# An antibody Fv at the surface of a FecR domain protein

## The starting interface

The starting design was an antibody Fv of 220 residues, modelled against a bacterial FecR protein domain-containing protein. Its heavy chain (HC) lay mainly across the target's strands, while its light chain (LC) reached the neighbouring loops and helical residues.

Target sequence: MLKKIAIFILAPLTIQANVLFGEEFIGGLRNAKGTCSIERNGVDIPAQNGFKILQNDILKTGPNGSIGVIFKDNTRISMGPDSRIVMSRYVFEPDQNRFSFLAKIVKGSLSYISGSLGKLSPESVAVETPTATVGIRGTRFLLKIDNP

Starting design: VH: EVQLQESGPSLVKPSQTLSLTCSVTGDSIEFGMWSWIRKFPGNKLEYMGYIDSFGFTEYHPSLKSRISITRDTSKNQHYLQLSSVTTEDTATYYCANSDYDYWGEGTLVTVSA VL: DIVLTQSPATLSVTPGDSVSLSCRASQSVKSYLHWYQQKSHESPRLLIKYAKYLNSGIPSRFSGSGSGTDFTLSINSVETEDFGMYFCQQSYDEPYTFGGGTKLEIK

Modelled complex:
């Protein structure tokens, strides 16, 4: 939908549907337990199973919380208690040979199970921690941030 | 090597519940999505539904009122129940993994009085 | 539901021929289109995933192409073990659906 809209007359009144490019859902929530929420555009949304995830959503769990996510390519992640993970980048466009998975773990724990994205393009999968970006090459990966 | 095997009755009477078991070896069903697919006489395939690694299920809308997919990770098995069957449910039933790389051998179930 | 229409229904060929099988979707499935082979008395076997990616262990004479609504499975120089049914399947939108199949048979 990126038409050559060099000039769209400011039509803020209603015409924003076509400029919401990038709101395509990347996956859905699964198995939300305990205190869980999604922060989107600065607003916390209570987590529930089946909720659609967008790029740049921030997934949050409290002390008794856990969340799973299944992405469109069947990549799976899960989060343990006291976790905060940003879905920074997700690209799964096999027809264009474009693949990218980047999750930023701010705190807590993340488990990763590869789907088609990681199987087709293992070099395109990474997790960013507070101190480093870690590439993932295996079919399963567990990461825990244990900084004070 | 991952292997899947369906088991259950080959003959079920109308109005009863069809119950099938998929036994998985060589991988843990805690990981991945596990699906049921059936093939009708005449070679028509129908996706029935799945259970994922978190226990979440999705079902074909036409079956949603009659279908249940569950699992027992300690036995490495997942199950299909289809209630209120009719002769239109006669088919070969398959279980498969999330990427459909692995299929069971299939089991023919006939619904007949 | 997204309807997948496969053509032809039956394709009769001699071993060594090259063939193409068509799958057309009622609406765009982007690249979420997969191809299966099913021989008599066997389970389906995944050949191609995401329109063009050859599954592990599948001979290179198989290939796939297409995007959106029109998809093709090609077999270069058919071998005797290739005869059987071929199905396409979409995983773009639930419920996932299969095409009606193409029977590849010996002439």
């Amino acid at each position: 939908m990126l038409k050559k809209i060099a000039i769209f007359i400011l039509a803020p009144l209603t015409i924003q549907a076509n400029v919401l490019f990038g709101e395509e859902f990347i996956g859905g929530l699964r198995n939300a337990k305990g205190t869980c929420s999604i922060e989107r555009n600065g607003v916390d949304i209570p987590a529930q199973n089946g909720f659609k995830i967008l790029q740049n959503d921030i997934l949050k769990t409290g002390p008794n919380g856990s969340i799973g996510v299944i992405f469109k390519d069947n990549t799976r992640i899960s989060m343990g208690p006291d976790s905060r993970i940003v879905m920074s980048r997700y690209v799964f466009e096999p027809d264009q040979n474009r693949f990218s998975f980047l999750a930023k773990i701010v705190k807590g724990s993340l488990s990763y199970i590869s789907g088609s994205l990681g199987k087709l393009s293992p070099e395109s999968v990474a997790v960013e921690t507070p101190t480093a970006t870690v590439g993932i090459r295996g079919t399963r990966f567990l990461l825990k941030i244990d900084n004070p | 090597e991952v292997q899947l095997q369906e088991s259950g009755p080959s003959l079920v009477k109308p109005s009863q519940t069809l119950s099938l078991t998929c036994s998985v070896t060589g991988d843990s069903i805690e990981f991945g999505m596990w699906s049921w697919i059936r093939k009708f006489p005449g070679n028509k395939l129908e996706y029935m539904g799945y259970i994922d690694s978190f226990g979440f299920t999705e079902y074909h809308p036409s079956l949603k009122s009659r279908i249940s997919i569950t699992r027992d990770t300690s036995k490495n098995q997942h199950y299909l129940q289809l209630s209120s069957v009719t002769t239109e449910d006669t088919a070969t039933y398959y279980c498969a993994n999330s990427d459909y790389d692995y299929w069971g051998e299939g089991t023919l179930v006939t619904v007949s009085a | 539901d997204i309807v997948l229409t496969q053509s032809p229904a039956t394709l009769s060929v001699t071993p060594g021929d090259s063939v193409s099988l068509s799958c057309r979707a009622s609406q765009s499935v982007k690249s979420y289109l997969h191809w299966y082979q099913q021989k008599s008395h066997e389970s389906p076997r995944l050949l191609i995933k995401y329109a063009k990616y050859l599954n592990s262990g599948i001979p290179s004479r198989f290939s796939g192409s297409g995007s959106g609504t029109d998809f093709t499975l090609s077999i270069n120089s058919v071998e005797t073990e290739d005869f059987g049914m071929y199905f396409c399947q979409q995983s773009y939108d639930e419920p996932y659906t299969f095409g009606g199949g193409t029977k590849l048979e010996i002439k």

All structures were predicted, and the changes in binding came from computational assessment of them, not from measurement. Numbering runs sequentially along each chain rather than by an antibody scheme, and residues without an HC or LC label belong to the target.

In CDR-H2, HC Asp52 formed a salt bridge with Arg30 and rested against Ile70. HC Phe56 also met Arg30, and HC Phe54 covered Arg30, Asn31, Gly68, Ile70 and Ser78. HC Phe31 lay against Ile113 and Arg140, while HC Asp99 paired with Lys119. The light chain gathered tyrosines around Phe92 and Pro94 and made polar contacts with Glu24, Asp95 and Asn97.

## Around target Arg76, Glu24 and Arg30

The first mutant carried HC Ser98Leu in CDR-H3, where the serine only grazed Asn74 and Arg76. The swap was predicted to destabilize the complex severely. The antibody could no longer be placed reliably, so no new contacts could be assigned. A branched leucine may have needed more room than this part of the loop offered.

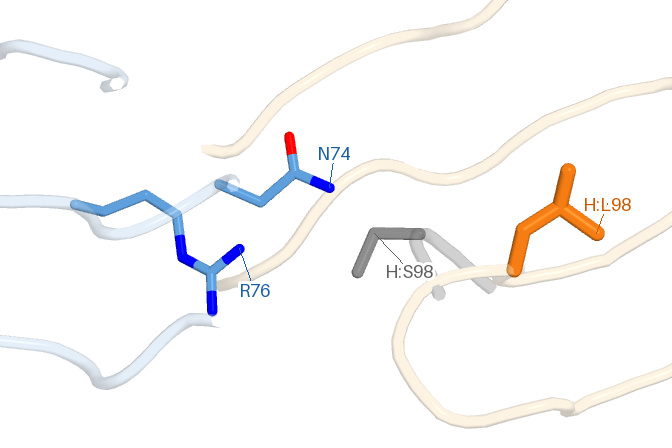
HC Ser98Leu overlaid on the earlier pose, with the old side chain in gray, the new one in orange and target Asn74 and Arg76 in blue. Here and below, any dashes link polar atoms that lie close in one sampled model; the text follows the consensus of the predictions, so the two can differ.

LC Lys30Ser replaced a CDR-L1 lysine that formed a salt bridge with Glu24 but also sat near the positive Lys72. The prediction was a less stable complex. Serine kept no lasting target contact, although HC Ser53 gained a hydrogen bond to Arg76. The attraction to Glu24 was probably worth more than relief from the nearby like charge.

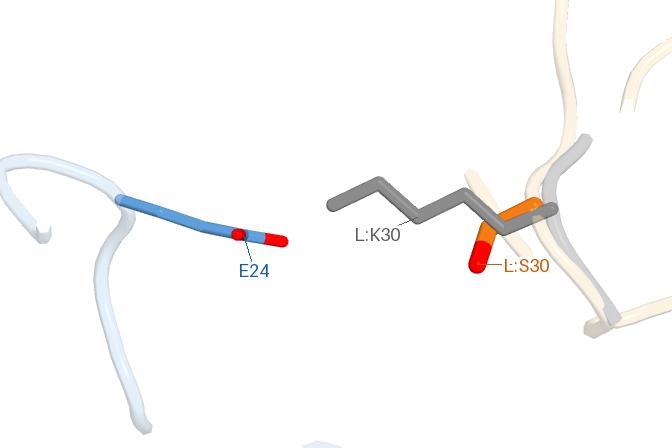
LC Lys30Ser with target Glu24.

HC Gly32Ile + HC Asp52Thr altered a CDR-H1 glycine that brushed Arg76 and the aspartate that met Arg30 and Ile70. Together they were predicted to destabilize the complex greatly, and the starting design remained the current lead. No dependable binding arrangement emerged. Removing the charge opposite Arg30 was a plausible cause, though its effect could not be separated from that of the isoleucine.

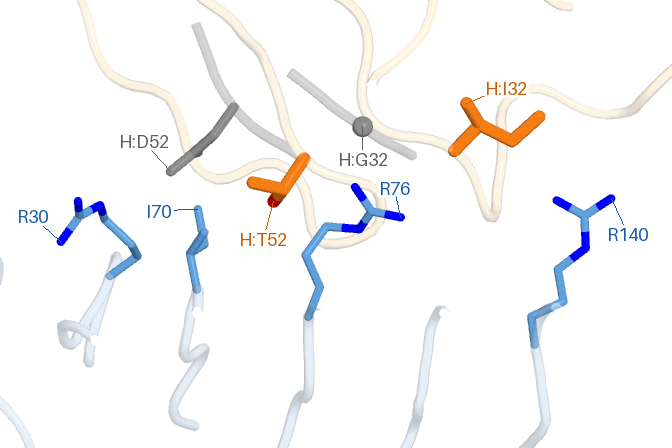
HC Gly32Ile + HC Asp52Thr with target Arg30, Ile70, Arg76 and Arg140.

## CDR-H1 and the approach to target Lys119

In HC Phe31Tyr + HC Tyr100Asp, the outgoing phenylalanine lay against Ile113 and Arg140, whereas the CDR-H3 tyrosine had no persistent partner. This mutant was predicted to stabilize the complex and became the current lead. HC Tyr31 preserved the ring packing and added a hydrogen bond to Arg140, while HC Asp100 formed a salt bridge with the helical Lys119. Either new polar contact, or both, could have supplied the gain.

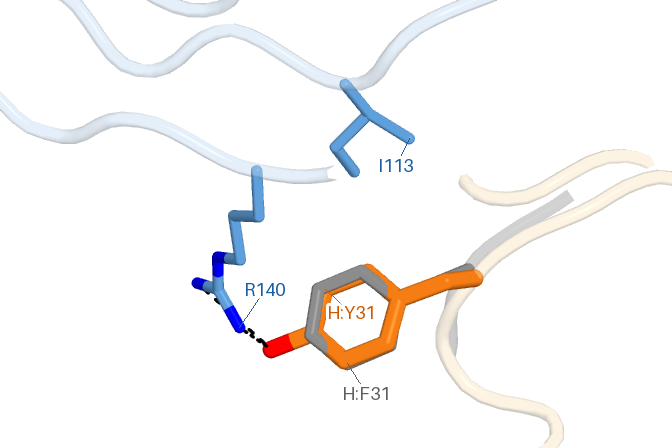
HC Phe31Tyr with target Ile113 and Arg140.

HC Gly32Phe then put an aromatic ring in place of the glycine that skimmed Arg76. A more stable complex was predicted, and the swap was carried forward. The phenylalanine made only glancing contact with Arg76 and Arg140, too little to explain the result. Replacing a flexible glycine may have steadied the loop.

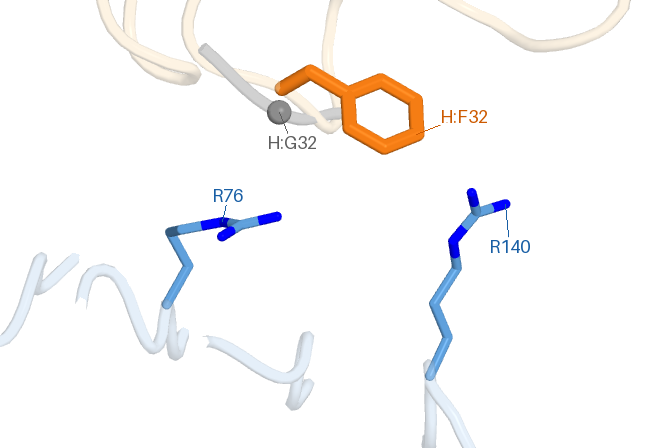
HC Gly32Phe beside target Arg76 and Arg140.

## The aromatic contacts and their polar neighbours

HC Phe54Tyr + LC Tyr32Pro changed a ring on each chain. In the current lead, HC Phe54 covered Arg30, Asn31, Gly68, Ile70 and Arg76, and LC Tyr32 leaned on Phe92. The pair was predicted to destabilize the complex sharply. HC Tyr54 retained its predecessor's partners and added a hydrogen bond to the Ile77 backbone, but LC Pro32 lost touch with the target. Lost packing and a constrained CDR-L1 backbone were likely costs, although the new tyrosine may also have contributed.

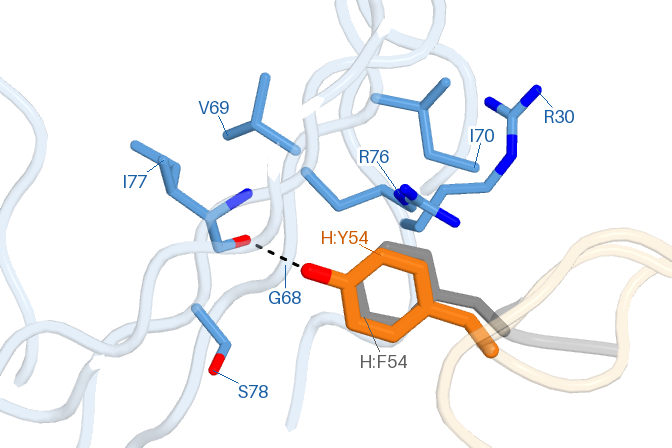
HC Phe54Tyr among target Arg30, Gly68, Val69, Ile70, Arg76, Ile77 and Ser78.

HC Asp99Asn neutralized a CDR-H3 residue that by now donated its charge to no salt bridge and instead hydrogen-bonded to Asn74. Predicted stability was essentially unchanged, and the swap was not kept. The asparagine made only faint contact with Asn74, suggesting that neither the charge nor the hydrogen bond mattered much once HC Asp100 had engaged Lys119.

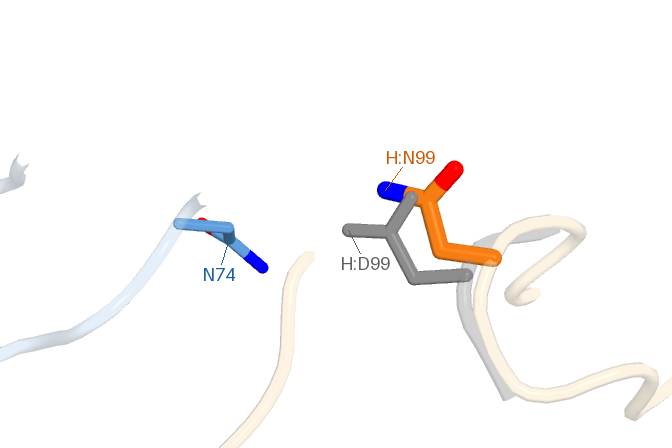
HC Asp99Asn with target Asn74.

The next mutant combined HC Tyr31Pro + HC Phe54Tyr + LC Tyr50Ile. HC Tyr31 had rested on Ile113 and Arg140, with a backbone hydrogen bond to Arg76, and HC Phe54 had covered the patch around Ile70. In CDR-L2, LC Tyr50 had contacted Phe92, Pro94 and Ser116, hydrogen-bonding to the serine. A large destabilization was predicted.

HC Pro31 kept only Ile113, and LC Ile50 lost Ser116. HC Tyr54 reached Ser78 and the Ile77 backbone but left Ile70 and Arg76. Elsewhere, the light chain gained contacts with Lys72 and the Pro94 backbone, while losing its hydrogen bonds to Asn97 and the contact between LC Ser31 and Asp95. Stripping rings from both chains probably loosened the fit, but no single swap could be blamed.

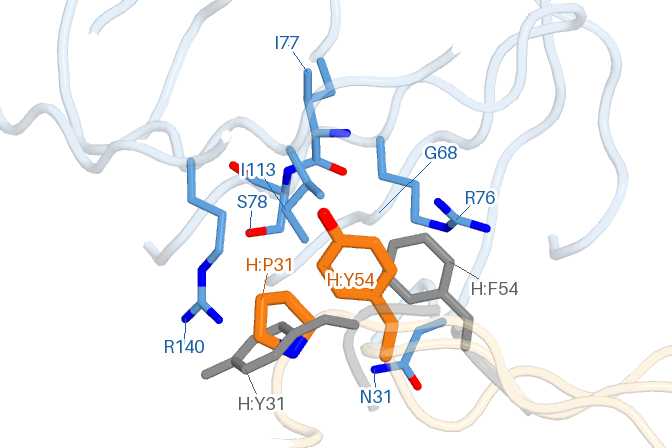
HC Tyr31Pro + HC Phe54Tyr with target Asn31, Gly68, Arg76, Ile77, Ser78, Ile113 and Arg140.

HC Asp52Pro + HC Phe54His + LC Ser31Lys replaced the acidic partner of Arg30, the ring over Gly68 and Ile70, and a serine touching Asp95. The combination was predicted to be strongly destabilizing. With no trustworthy pose, it was unclear whether the lysine could pair with Asp95. CDR-H2 may have suffered from losing its negative charge and some hydrophobic surface at once.

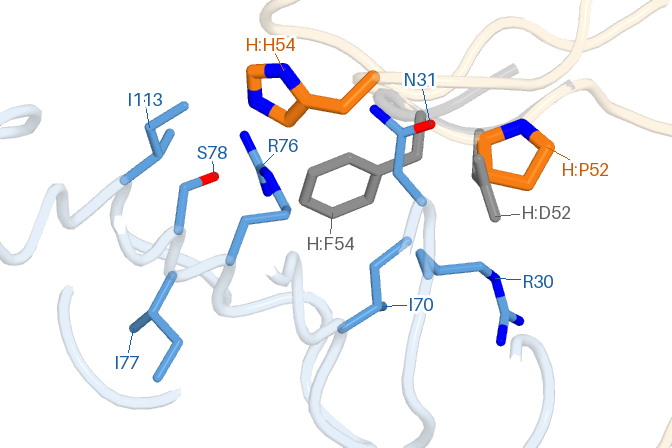
HC Asp52Pro + HC Phe54His overlaid on the earlier pose, with target residues including Arg30, Asn31, Ile70 and Arg76.

HC Tyr31Lys + HC Phe54Tyr exchanged the ring against Ile113 and Arg140 and the ring over Ile70. These swaps were predicted to destabilize the complex by a wide margin. HC Lys31 kept the backbone hydrogen bond to Arg76 but gave up the packing and brought a positive charge near Arg140. A salt bridge from HC Asp27 to Arg140, present in the current lead, also disappeared. HC Tyr54 again bonded to the Ile77 backbone and lost contact with Arg76. Repulsion at Arg140 offered a reasonable, though unisolated, explanation.

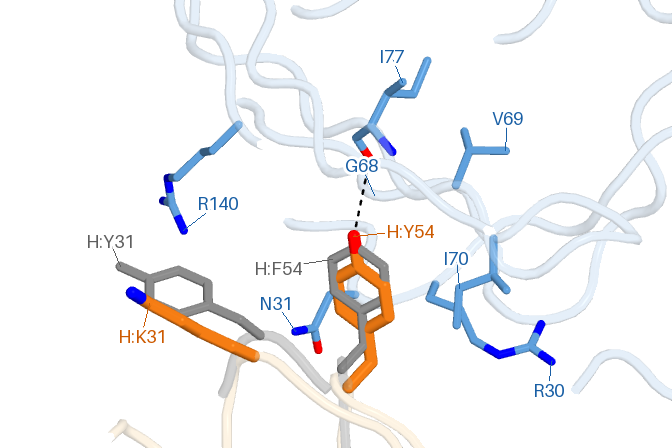
HC Tyr31Lys + HC Phe54Tyr with target residues including Arg30, Ile70, Ile77 and Arg140.

HC Tyr31Phe + HC Asp100Asn removed the hydroxyl from the ring beside Ile113 and Arg140, along with the charge facing Lys119. The complex was predicted to lose stability. HC Phe31 reproduced the contacts that tyrosine made in the current lead, whereas HC Asn100 held no steady partner. This pointed to the Lys119 salt bridge as the likelier loss, although neither swap was tested alone.

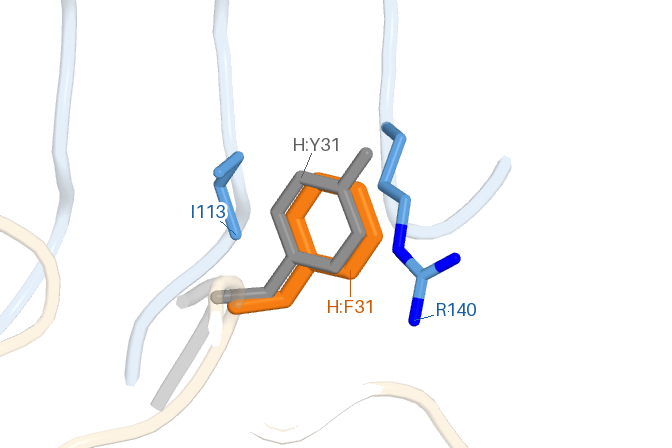
HC Tyr31Phe with target Ile113 and Arg140.

## CDR-H2 and the interface margins

HC Phe54Trp enlarged the ring covering Arg30, Asn31, Gly68, Ile70 and Arg76. On its own, this swap was predicted to destabilize the complex. Tryptophan traded Ile70 and Arg76 for Ile77 and Ser78, and HC Asp52 also lost contact with Ile70. The larger ring apparently fitted the patch less well and disturbed its neighbour.

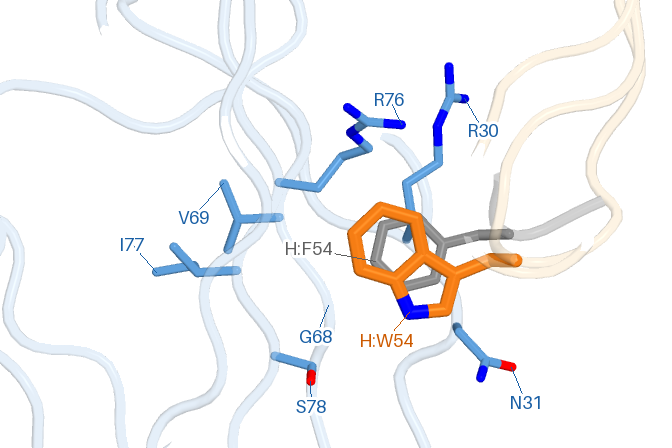
HC Phe54Trp among target Arg30, Asn31, Gly68, Val69, Arg76, Ile77 and Ser78.

HC Thr57Ala + HC Ser98Pro + LC Glu94Ala changed positions in CDR-H2, CDR-H3 and CDR-L3, none of which consistently touched the target in the current lead. The mutant was predicted to stabilize the complex, and all three swaps were retained. The new residues likewise made no lasting contacts, and HC Asp99 lost its hydrogen bond to Asn74, so the contacts did not explain the gain. An effect on loop shape or overall charge was possible.

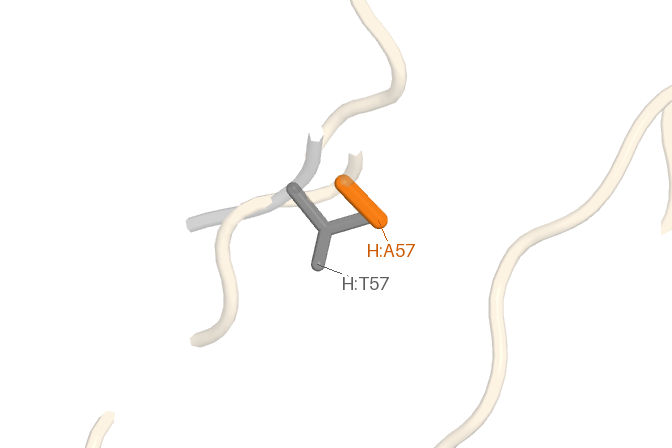
HC Thr57Ala, with no target residue near enough to be drawn.

HC Asp52Trp substituted a large, neutral ring for the aspartate that paired with Arg30 and rested on Ile70. Severe destabilization was predicted, leaving the current lead in place. The mutant had no reliable placement on the target. Loss of the salt bridge, shared with the threonine and proline swaps here, was a likely cause, perhaps compounded by crowding.

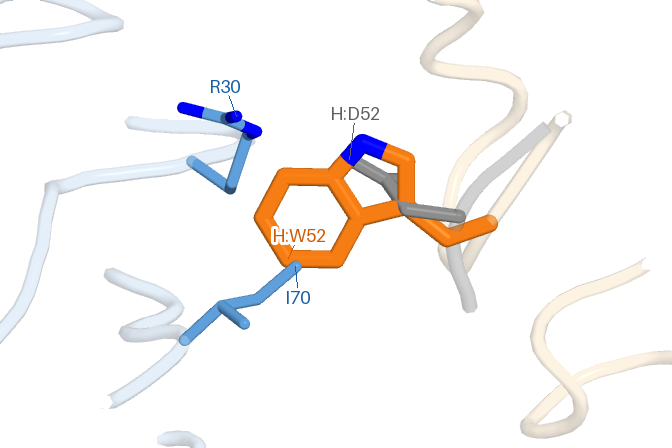
HC Asp52Trp overlaid on the earlier pose, with target Arg30 and Ile70.

## The interface as a whole

The best design carried HC Phe31Tyr + HC Gly32Phe + HC Thr57Ala + HC Ser98Pro + HC Tyr100Asp + LC Glu94Ala. Its interface was modelled with confidence, and the complex was predicted to be far more stable than the starting one.

Final design: VH: EVQLQESGPSLVKPSQTLSLTCSVTGDSIEYFMWSWIRKFPGNKLEYMGYIDSFGFAEYHPSLKSRISITRDTSKNQHYLQLSSVTTEDTATYYCANPDDDYWGEGTLVTVSA VL: DIVLTQSPATLSVTPGDSVSLSCRASQSVKSYLHWYQQKSHESPRLLIKYAKYLNSGIPSRFSGSGSGTDFTLSINSVETEDFGMYFCQQSYDAPYTFGGGTKLEIK

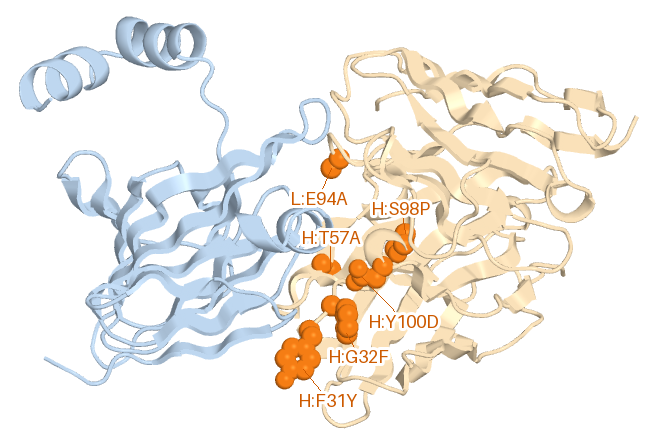
The whole final complex, with the target in pale blue, the binder in pale orange and side chains that differ from the start as orange spheres.

The predictions favored complementary charges across this surface: HC Asp52 opposite Arg30, HC Asp100 opposite Lys119 and LC Lys30 opposite Glu24, with the untested HC Asp27 meeting Arg140. They also favored an aromatic ring at HC position 31 against Ile113 and Arg140, and phenylalanine at HC position 54 over Ile70. LC Tyr32, LC Tyr50 and LC Tyr53 covered the region around Phe92 and Pro94, though their separate contributions were not established. Phenylalanine was preferred to glycine at HC position 32, while HC position 99 tolerated a neutral amide.

The predictions argued against removing those paired charges, or introducing leucine at HC position 98 or tryptophan at HC position 54. Combinations that put proline in place of a contacting ring, or lysine beside Arg140, also fared poorly. So did every mutant containing HC Tyr54, always alongside other swaps, despite its extra hydrogen bond. On this target, new polar contacts were favored where the existing packing and salt-bridge partners were preserved.